# Redesigning a nanobody against an Hpt domain-containing protein

The target is an Hpt domain-containing protein from Gammaproteobacteria.

Target sequence: MNNIDMRALDQLQELIGGDKETLHELIATFLEEGTDIVADMQTALPDSDVDLLRRSAHSLKSSAQDFGAVKLSSLCAALESRCRTEWPDEAAEQVSMVAESFESARDSLSSYLSNNSSE

Starting nanobody, numbered sequentially rather than by an antibody scheme: QVKLEESGGGLVQAGGSLRLSCAASERSDDREAMAWFRQAPGAEREFVAVITLFRGTTYYADSVKGRFTISRDNAKVTVYLQMNNLKREDTAVYFCAVSDRGILAILEGVEAYWGQGTQVTVSS

Backbone model:
Amino acid sequence: MNNIDMRALDQLQELIGGDKETLHELIATFLEEGTDIVADMQTALPDSDVDLLRRSAHSLKSSAQDFGAVKLSSLCAALESRCRTEWPDEAAEQVSMVAESFESARDSLSSYLSNNSSE
Amino acid sequence: QVKLEESGGGLVQAGGSLRLSCAASERSDDREAMAWFRQAPGAEREFVAVITLFRGTTYYADSVKGRFTISRDNAKVTVYLQMNNLKREDTAVYFCAVSDRGILAILEGVEAYWGQGTQVTVSS
């Protein structure tokens, strides 16, 4: 299953003037920020910190959409929506699904970076 | 509608420093990123720096890395651009931008709100 919509990466590259190095830096920035956001989600679980969980889901949803991580973005949107009313009953399971989808997106984007480096 | 007010521009000698400020008219938890762009006479507007409002993650154009620092206040309604070791090529009108979408939307100018700009002039 294709977990990254490569058309989004092509569109991003065009928008930034075709600069491959800039695209790679933005991907790396997304992966670093996303790693921290997933950690924040996990930190929110023991304290049922609904505001931290909602804000984390909102932020990762937006950046995942930009880099073509459609499944990750959809999972974050669902989590954000549930957090707007109250602490989700299955928050730990939803965070686990987000984390797994982020890891899958990270693997695909890291492969993209390796396959397109030095060229 | 959010309104952005830039300040801090002026005339400075090469090697000097300036600090720009951009204040948003209202706070919103849905704001994802704020950025600085600049436009020199006869040139297209170009990206300078961006900061995400939730995590504070920053990204810089190559031409300013190591010299410029973008930051935000605790209330996340004001963003600053500290410009050190200024060069003549940094002369431009500097614009603040904000987006409810992430870094990429602001880079593209889609769904971004723009300030009026503040002039920075670097002399020899």
């Amino acid at each position: 299953m294709n977990n990254i919509d490569m058309r989004a990466l092509d569109q991003l590259q065009e928008l930034i003037g075709g600069d491959k190095e800039t695209l790679h830096e933005l991907i790396a920035t997304f992966l670093e920020e996303g790693t921290d956001i997933v950690a924040d989600m996990q930190t929110a679980l023991p304290d049922s910190d609904v505001d931290l969980l909602r804000r984390s889901a909102h932020s990762l949803k937006s950046s995942a959409q930009d880099f073509g991580a459609v499944k990750l973005s959809s999972l974050c949107a669902a989590l954000e929506s549930r957090c707007r009313t109250e602490w989700p009953d299955e928050a730990a399971e939803q965070v686990s699904m987000v984390a797994e989808s982020f890891e899958s997106a990270r693997d695909s984007l890291s492969s993209y970076l390796s396959n397109n480096s030095s060229e | 509608q959010v309104k952005l007010e830039e300040s801090g521009g002026g005339l400075v000698q090469a090697g000097g420093s300036l600090r720009l400020s951009c204040a948003a008219s209202e706070r919103s938890d849905d704001r994802e990123a704020m950025a600085w762009f600049r436009q020199a006479p006869g040139a297209e507007r170009e990206f300078v720096a961006v900061i995400t409002l939730f995590r504070g993650t920053t990204y810089y154009a190559d031409s300013v890395k190591g010299r410029f620092t973008i930051s935000r206040d605790n209330a996340k309604v004001t963003v600053y651009l500290q410009m050190n070791n200024l060069k003549r090529e940094d002369t431009a009108v500097y614009f603040c931008a904000v987006s409810d979408r992430g870094i990429l939307a602001i880079l593209e100018g889609v769904e971004a709100y723009w300030g009026q700009g503040t002039q920075v002039t670097v002399s020899s």

All structures and binding outcomes here were computed, and none was measured.

## Round 1: Y59H/D100T

The binder's Y59, in CDR2, hydrogen-bonded to target E25 and lay against E25 and L26. D100, in CDR3, only grazed target H58.

Predicted affinity fell. T100 gained a backbone hydrogen bond to target H58, but H59 kept only the L26 contact, and several CDR1 contacts disappeared. The shorter histidine may not have reached E25, though either substitution could have been responsible.

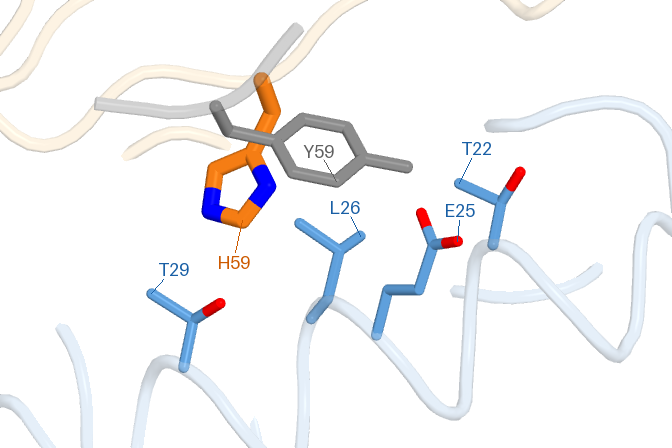
Y59H near target T22, E25, L26 and T29, with the old side chain gray, the new one orange and target residues blue. These views use one predicted model apiece and draw its polar contacts as dashes; the discussion ignores those that don't recur across predictions.

## Round 2: T57S/G102Y

T57, in CDR2, brushed target T29 and E33, while G102, in CDR3, made a backbone hydrogen bond to target S62.

The modelled interaction got stronger, and this became the working design. S57 nestled against target E33, forming hydrogen bonds that included one involving backbone. Y102 kept the S62 bond, added one to E33 and packed against target S62, S63, D66 and F67. The ring probably filled space left empty by glycine, while the small serine allowed a closer approach to E33.

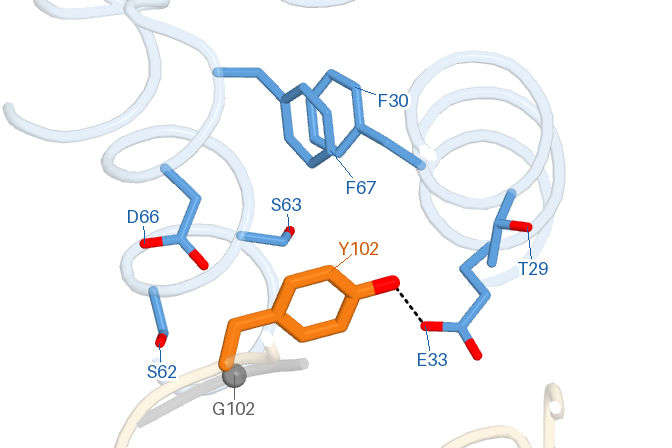
G102Y among target T29, F30, E33, S62, S63, D66 and F67.

## Round 3: T52I/L107F

CDR2's T52 rested on target E33 and hydrogen-bonded to it. CDR3's L107 lightly touched target L12, I16 and L26.

Predicted affinity dropped sharply. I52 made no lasting contact, F107 only skimmed I16, and binder S57 lost its backbone bond to E33. A greasy side chain near that glutamate may have been unfavorable, or the phenylalanine may have fitted poorly.

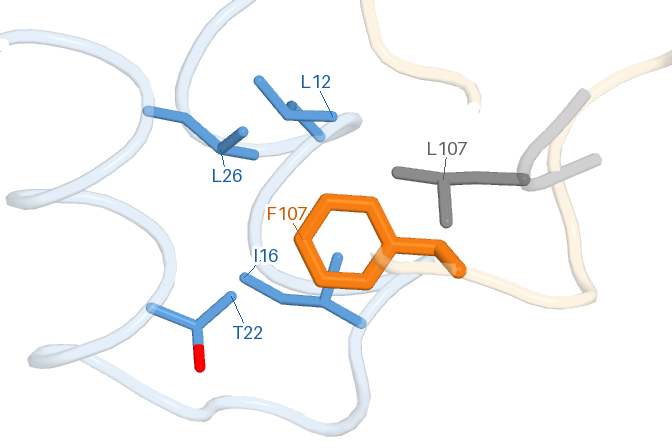
L107F beside target L12, I16, T22 and L26.

## Round 4: S57N/Y102S

Binder S57 and Y102 both hydrogen-bonded to target E33, and the tyrosine also covered the patch from S62 to F67.

The pair made the modelled interaction much weaker. N57 retained a hydrogen bond to E33 but lost the packing and backbone bond. S102 touched target S62 and bonded to D66, leaving S63 and F67 behind. New polar contacts apparently could not replace the close fit of the original pair.

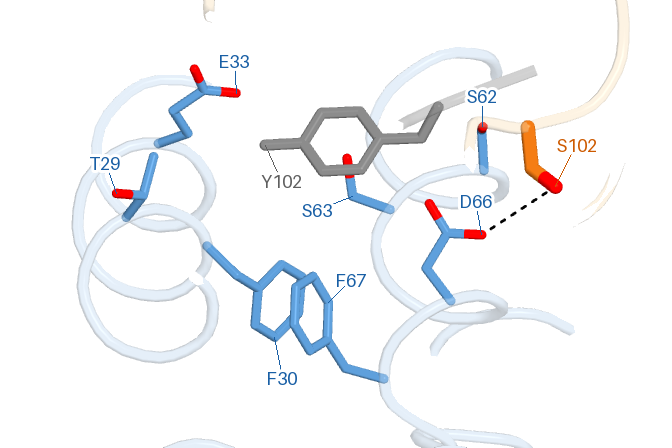
Y102S with target T29, F30, E33, S62, S63, D66 and F67.

## Round 5: D100E/R101G

In CDR3, D100 sat at the fringe of target H58 and S62, and R101 formed a salt bridge with target D66.

Predicted affinity stayed about level, and the working design was unchanged. E100 remained peripheral and G101 made no steady contact. The salt bridge seemed dispensable, perhaps because water competes well for exposed charges.

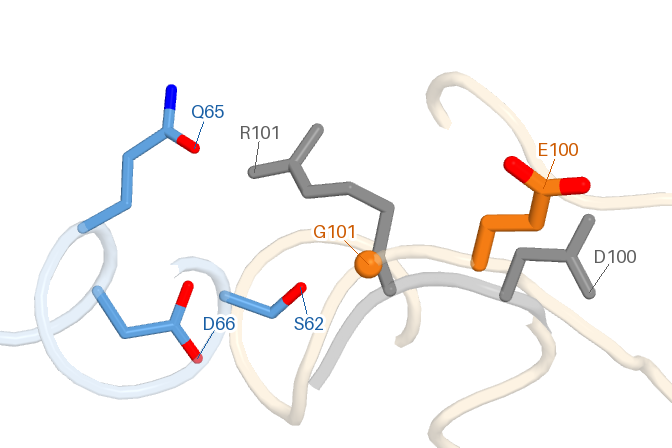
D100E and R101G near target S62, Q65 and D66.

## Round 6: S57T/Y59W

Binder S57 was bonded to target E33, while Y59 now hydrogen-bonded to target T22 and leaned on T22 and L26.

The modelled interaction weakened. T57 hardly reached E33, just as in the starting design, suggesting that its extra methyl group hindered the approach. W59 preserved the packing but lost the hydrogen bond, which may also have mattered.

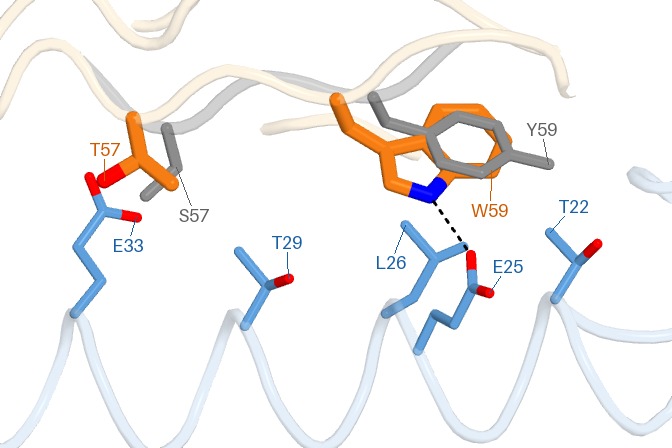
Y59W and S57T alongside target T22, E25, L26, T29 and E33.

## Round 7: L104V/A112L

CDR3's L104 packed against target L15 and D66, with a backbone hydrogen bond to D66. A112, later in the loop, had no regular target contact.

Predicted affinity rose, and both substitutions were carried forward. V104 kept the D66 contacts and touched target L12 in place of L15, while L112 stayed off the interface. The compact valine may have seated the loop better, although an indirect effect of L112 was also possible.

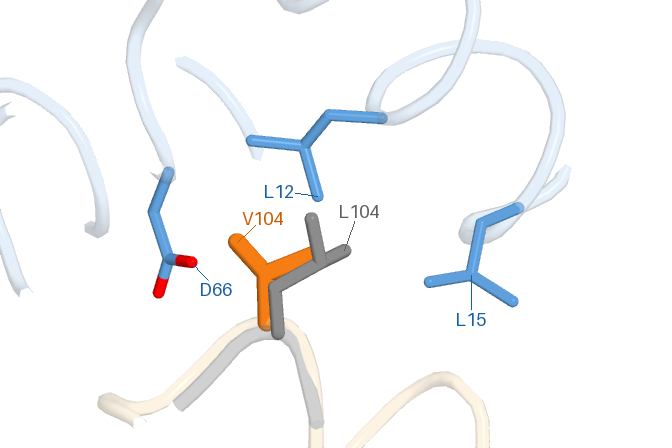
L104V next to target L12, L15 and D66.

## Round 8: L53Y/L107G

Both leucines made only glancing contacts: CDR2's L53 with target R55, and CDR3's L107 with target L12, I16 and L26.

A large fall in predicted affinity followed. Neither new residue engaged the target. Binder D100 and R101 gained contacts, but CDR1 lost its backbone bonds to target R55 and H58 and a salt bridge to R54. These distant changes suggested a shifted pose, so one or both leucines may have been supporting the loops.

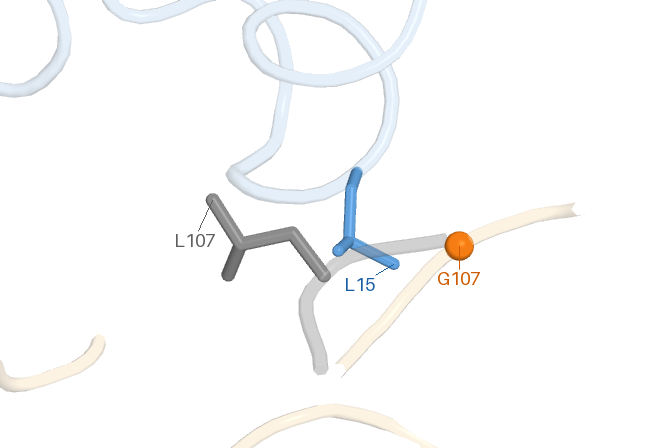
L107G near target L15, with the old binder laid onto the new pose.

## Round 9: Y102G/V104L

Binder Y102 spanned target E33, S62, S63, D66 and F67. V104 touched target L12 and D66, with a backbone bond to the latter.

Restoring the starting residues weakened the modelled interaction. G102 scarcely met D66, L104 packed without the backbone bond, and binder S57 loosened its hold on E33. Removing the ring plausibly left a gap, though the leucine could have shared the cost.

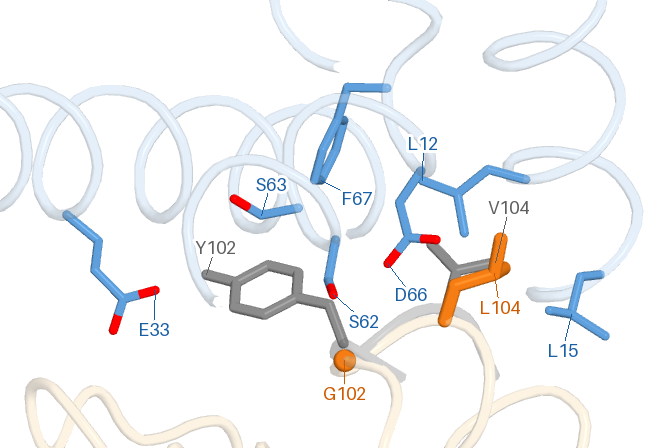
Y102G and V104L with target L12, L15, E33, S62, S63, D66 and F67.

## Round 10: D29P/R55T

CDR1's D29 made a salt bridge to target R54 and a backbone bond to target R55. The binder's own R55, in CDR2, lay along target E33, D36 and I37 and formed salt bridges with D36 and D40.

Predicted affinity went down. P29 made only faint contact. T55 still touched E33 and I37 and hydrogen-bonded to E33, but could not replace the salt bridges. Losing complementary charge at two sites was the likely cause.

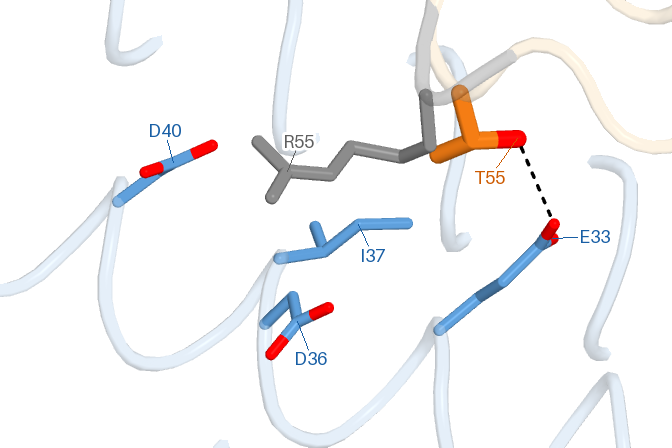
R55T facing target E33, D36, I37 and D40.

## Round 11: S57K/E108M

Binder S57 was hydrogen-bonded to target E33, and CDR3's E108 rested against target L15.

The modelled interaction became far weaker. M108 still touched L15, and K57 formed salt bridges with target E32 and D36, but the hydrogen bonds to E33 were gone. Position 57 seemed to need a snug fit more than a matching charge, although the methionine's share was unknown.

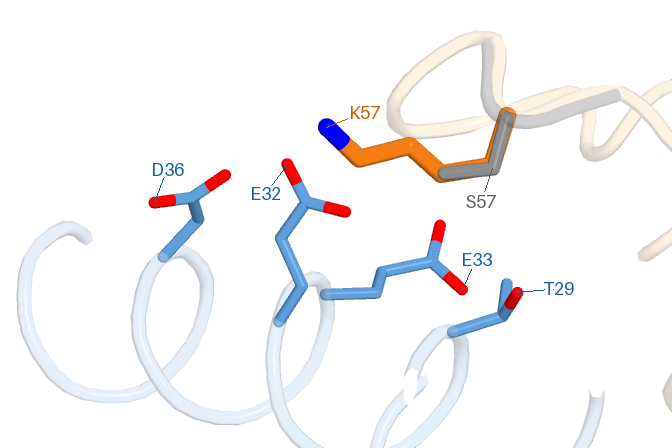
S57K near target T29, E32, E33 and D36.

## Round 12: R31F/T52N

CDR1's R31 made a backbone hydrogen bond to target R55. CDR2's T52 was packed against and bonded to target E33.

Predicted affinity increased, making this the working design. F31 kept the backbone bond, while N52 left E33 and merely brushed target S59. The contacts did not explain the gain. They did suggest that losing the T52 bond was not enough to account for round 3.

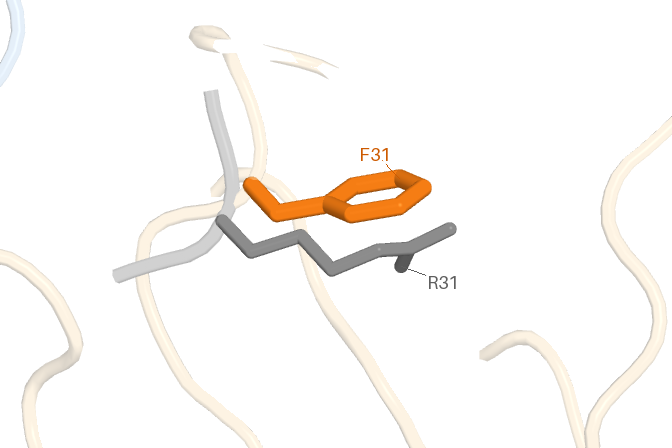
R31F, with no target residue close enough to be drawn.

## Round 13: R55N/Y102I

Binder R55 bridged target D36 and D40 and lay along E33 and I37. Y102 now showed only its backbone bond to target S62.

Predicted affinity plunged, and the complex could not be modelled with confidence. No new contacts could be trusted, but the loss was consistent with earlier rounds that removed either the arginine or the tyrosine.

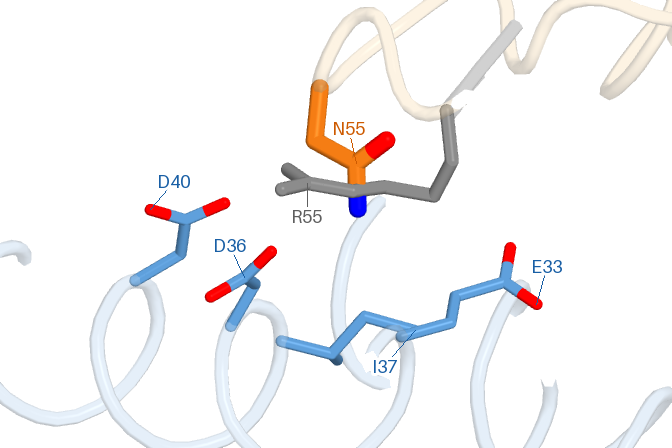
R55N with target E33, D36, I37 and D40.

## Round 14: F31M/V104L

Binder F31 made a backbone bond to target R55. V104 packed on target L15 and D66 and kept its backbone bond to D66.

The modelled interaction got weaker. L104 reached further, adding target Q11 and L12, but both M31 and binder D29 lacked their backbone bonds to target R55. CDR1 may have loosened, and the leucine's broader contact did not rescue the pair.

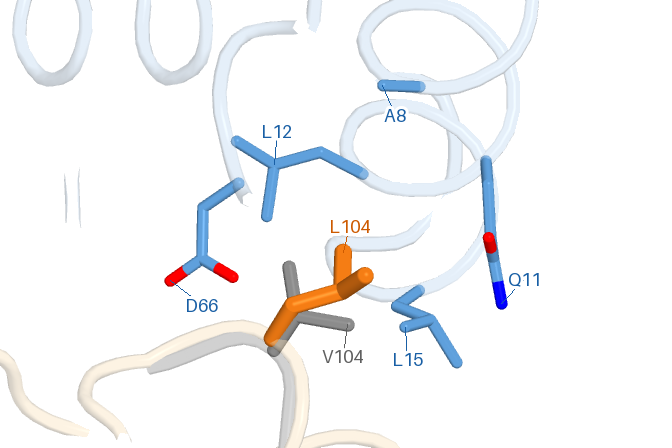
V104L among target A8, Q11, L12, L15 and D66.

## Round 15: R101G/G109Q

In CDR3, R101 now only skirted target S62 and Q65, and G109 had no steady contact.

Predicted affinity rose, and both substitutions were kept. G101 grazed S62 and Q109 stayed clear of the target. Binder E32 gained packing against target S62, while Y102 lost its bond there. The contacts offered no clear explanation, though moving a glycine within CDR3 may have favored a better loop shape.

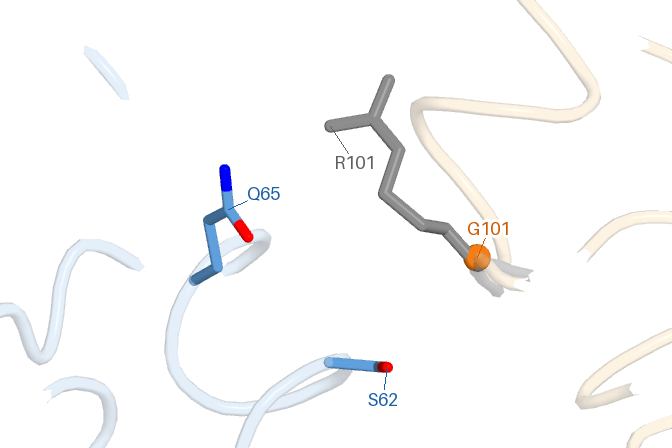
R101G beside target S62 and Q65.

## The final design

The best design overall came from round 15 and carried R31F/T52N/T57S/R101G/G102Y/L104V/G109Q/A112L. Its predicted affinity was far higher than at the start, and its interface was modelled with confidence.

Final sequence: QVKLEESGGGLVQAGGSLRLSCAASERSDDFEAMAWFRQAPGAEREFVAVINLFRGSTYYADSVKGRFTISRDNAKVTVYLQMNNLKREDTAVYFCAVSDGYIVAILEQVELYWGQGTQVTVSS

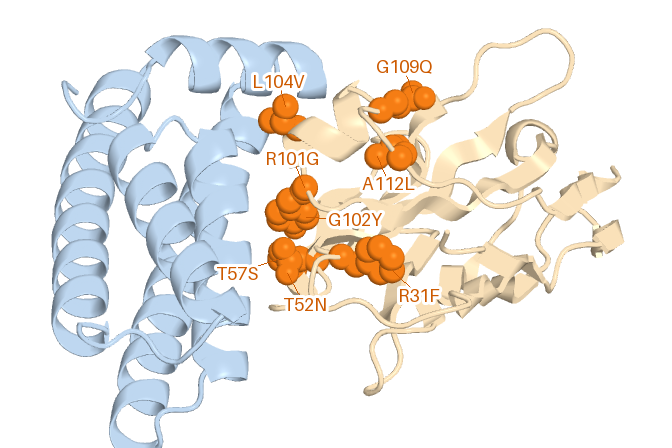
The final complex, with the target pale blue, the binder pale orange and side chains that differ from the start as orange spheres.

## What this target wants

The predictions favored matching charges across this helical surface. In CDR1, acidic D29, D30 and E32 met target R54, R84 and R55. In CDR2, the binder's R55 paired with target D36 and D40. Close hydrogen bonding to target E33 favored a small serine at binder position 57.

Aromatic and aliphatic side chains supplied much of the packing. Binder F54 lay against target I37, R55, S56 and S59, and Y59 against I16 and T22. Binder V104, L107 and E108 gathered around target L15, while I103 and V104 made backbone bonds to target D66. The models also favored tyrosine at 102, although it held no steady contact in the final pose.

The predictions argued against enlarging position 57, returning to leucine at 104, removing the charges at 29 and 55, or replacing Y59, Y102 or L107. Because substitutions came in pairs, each of these single-position preferences remains an inference.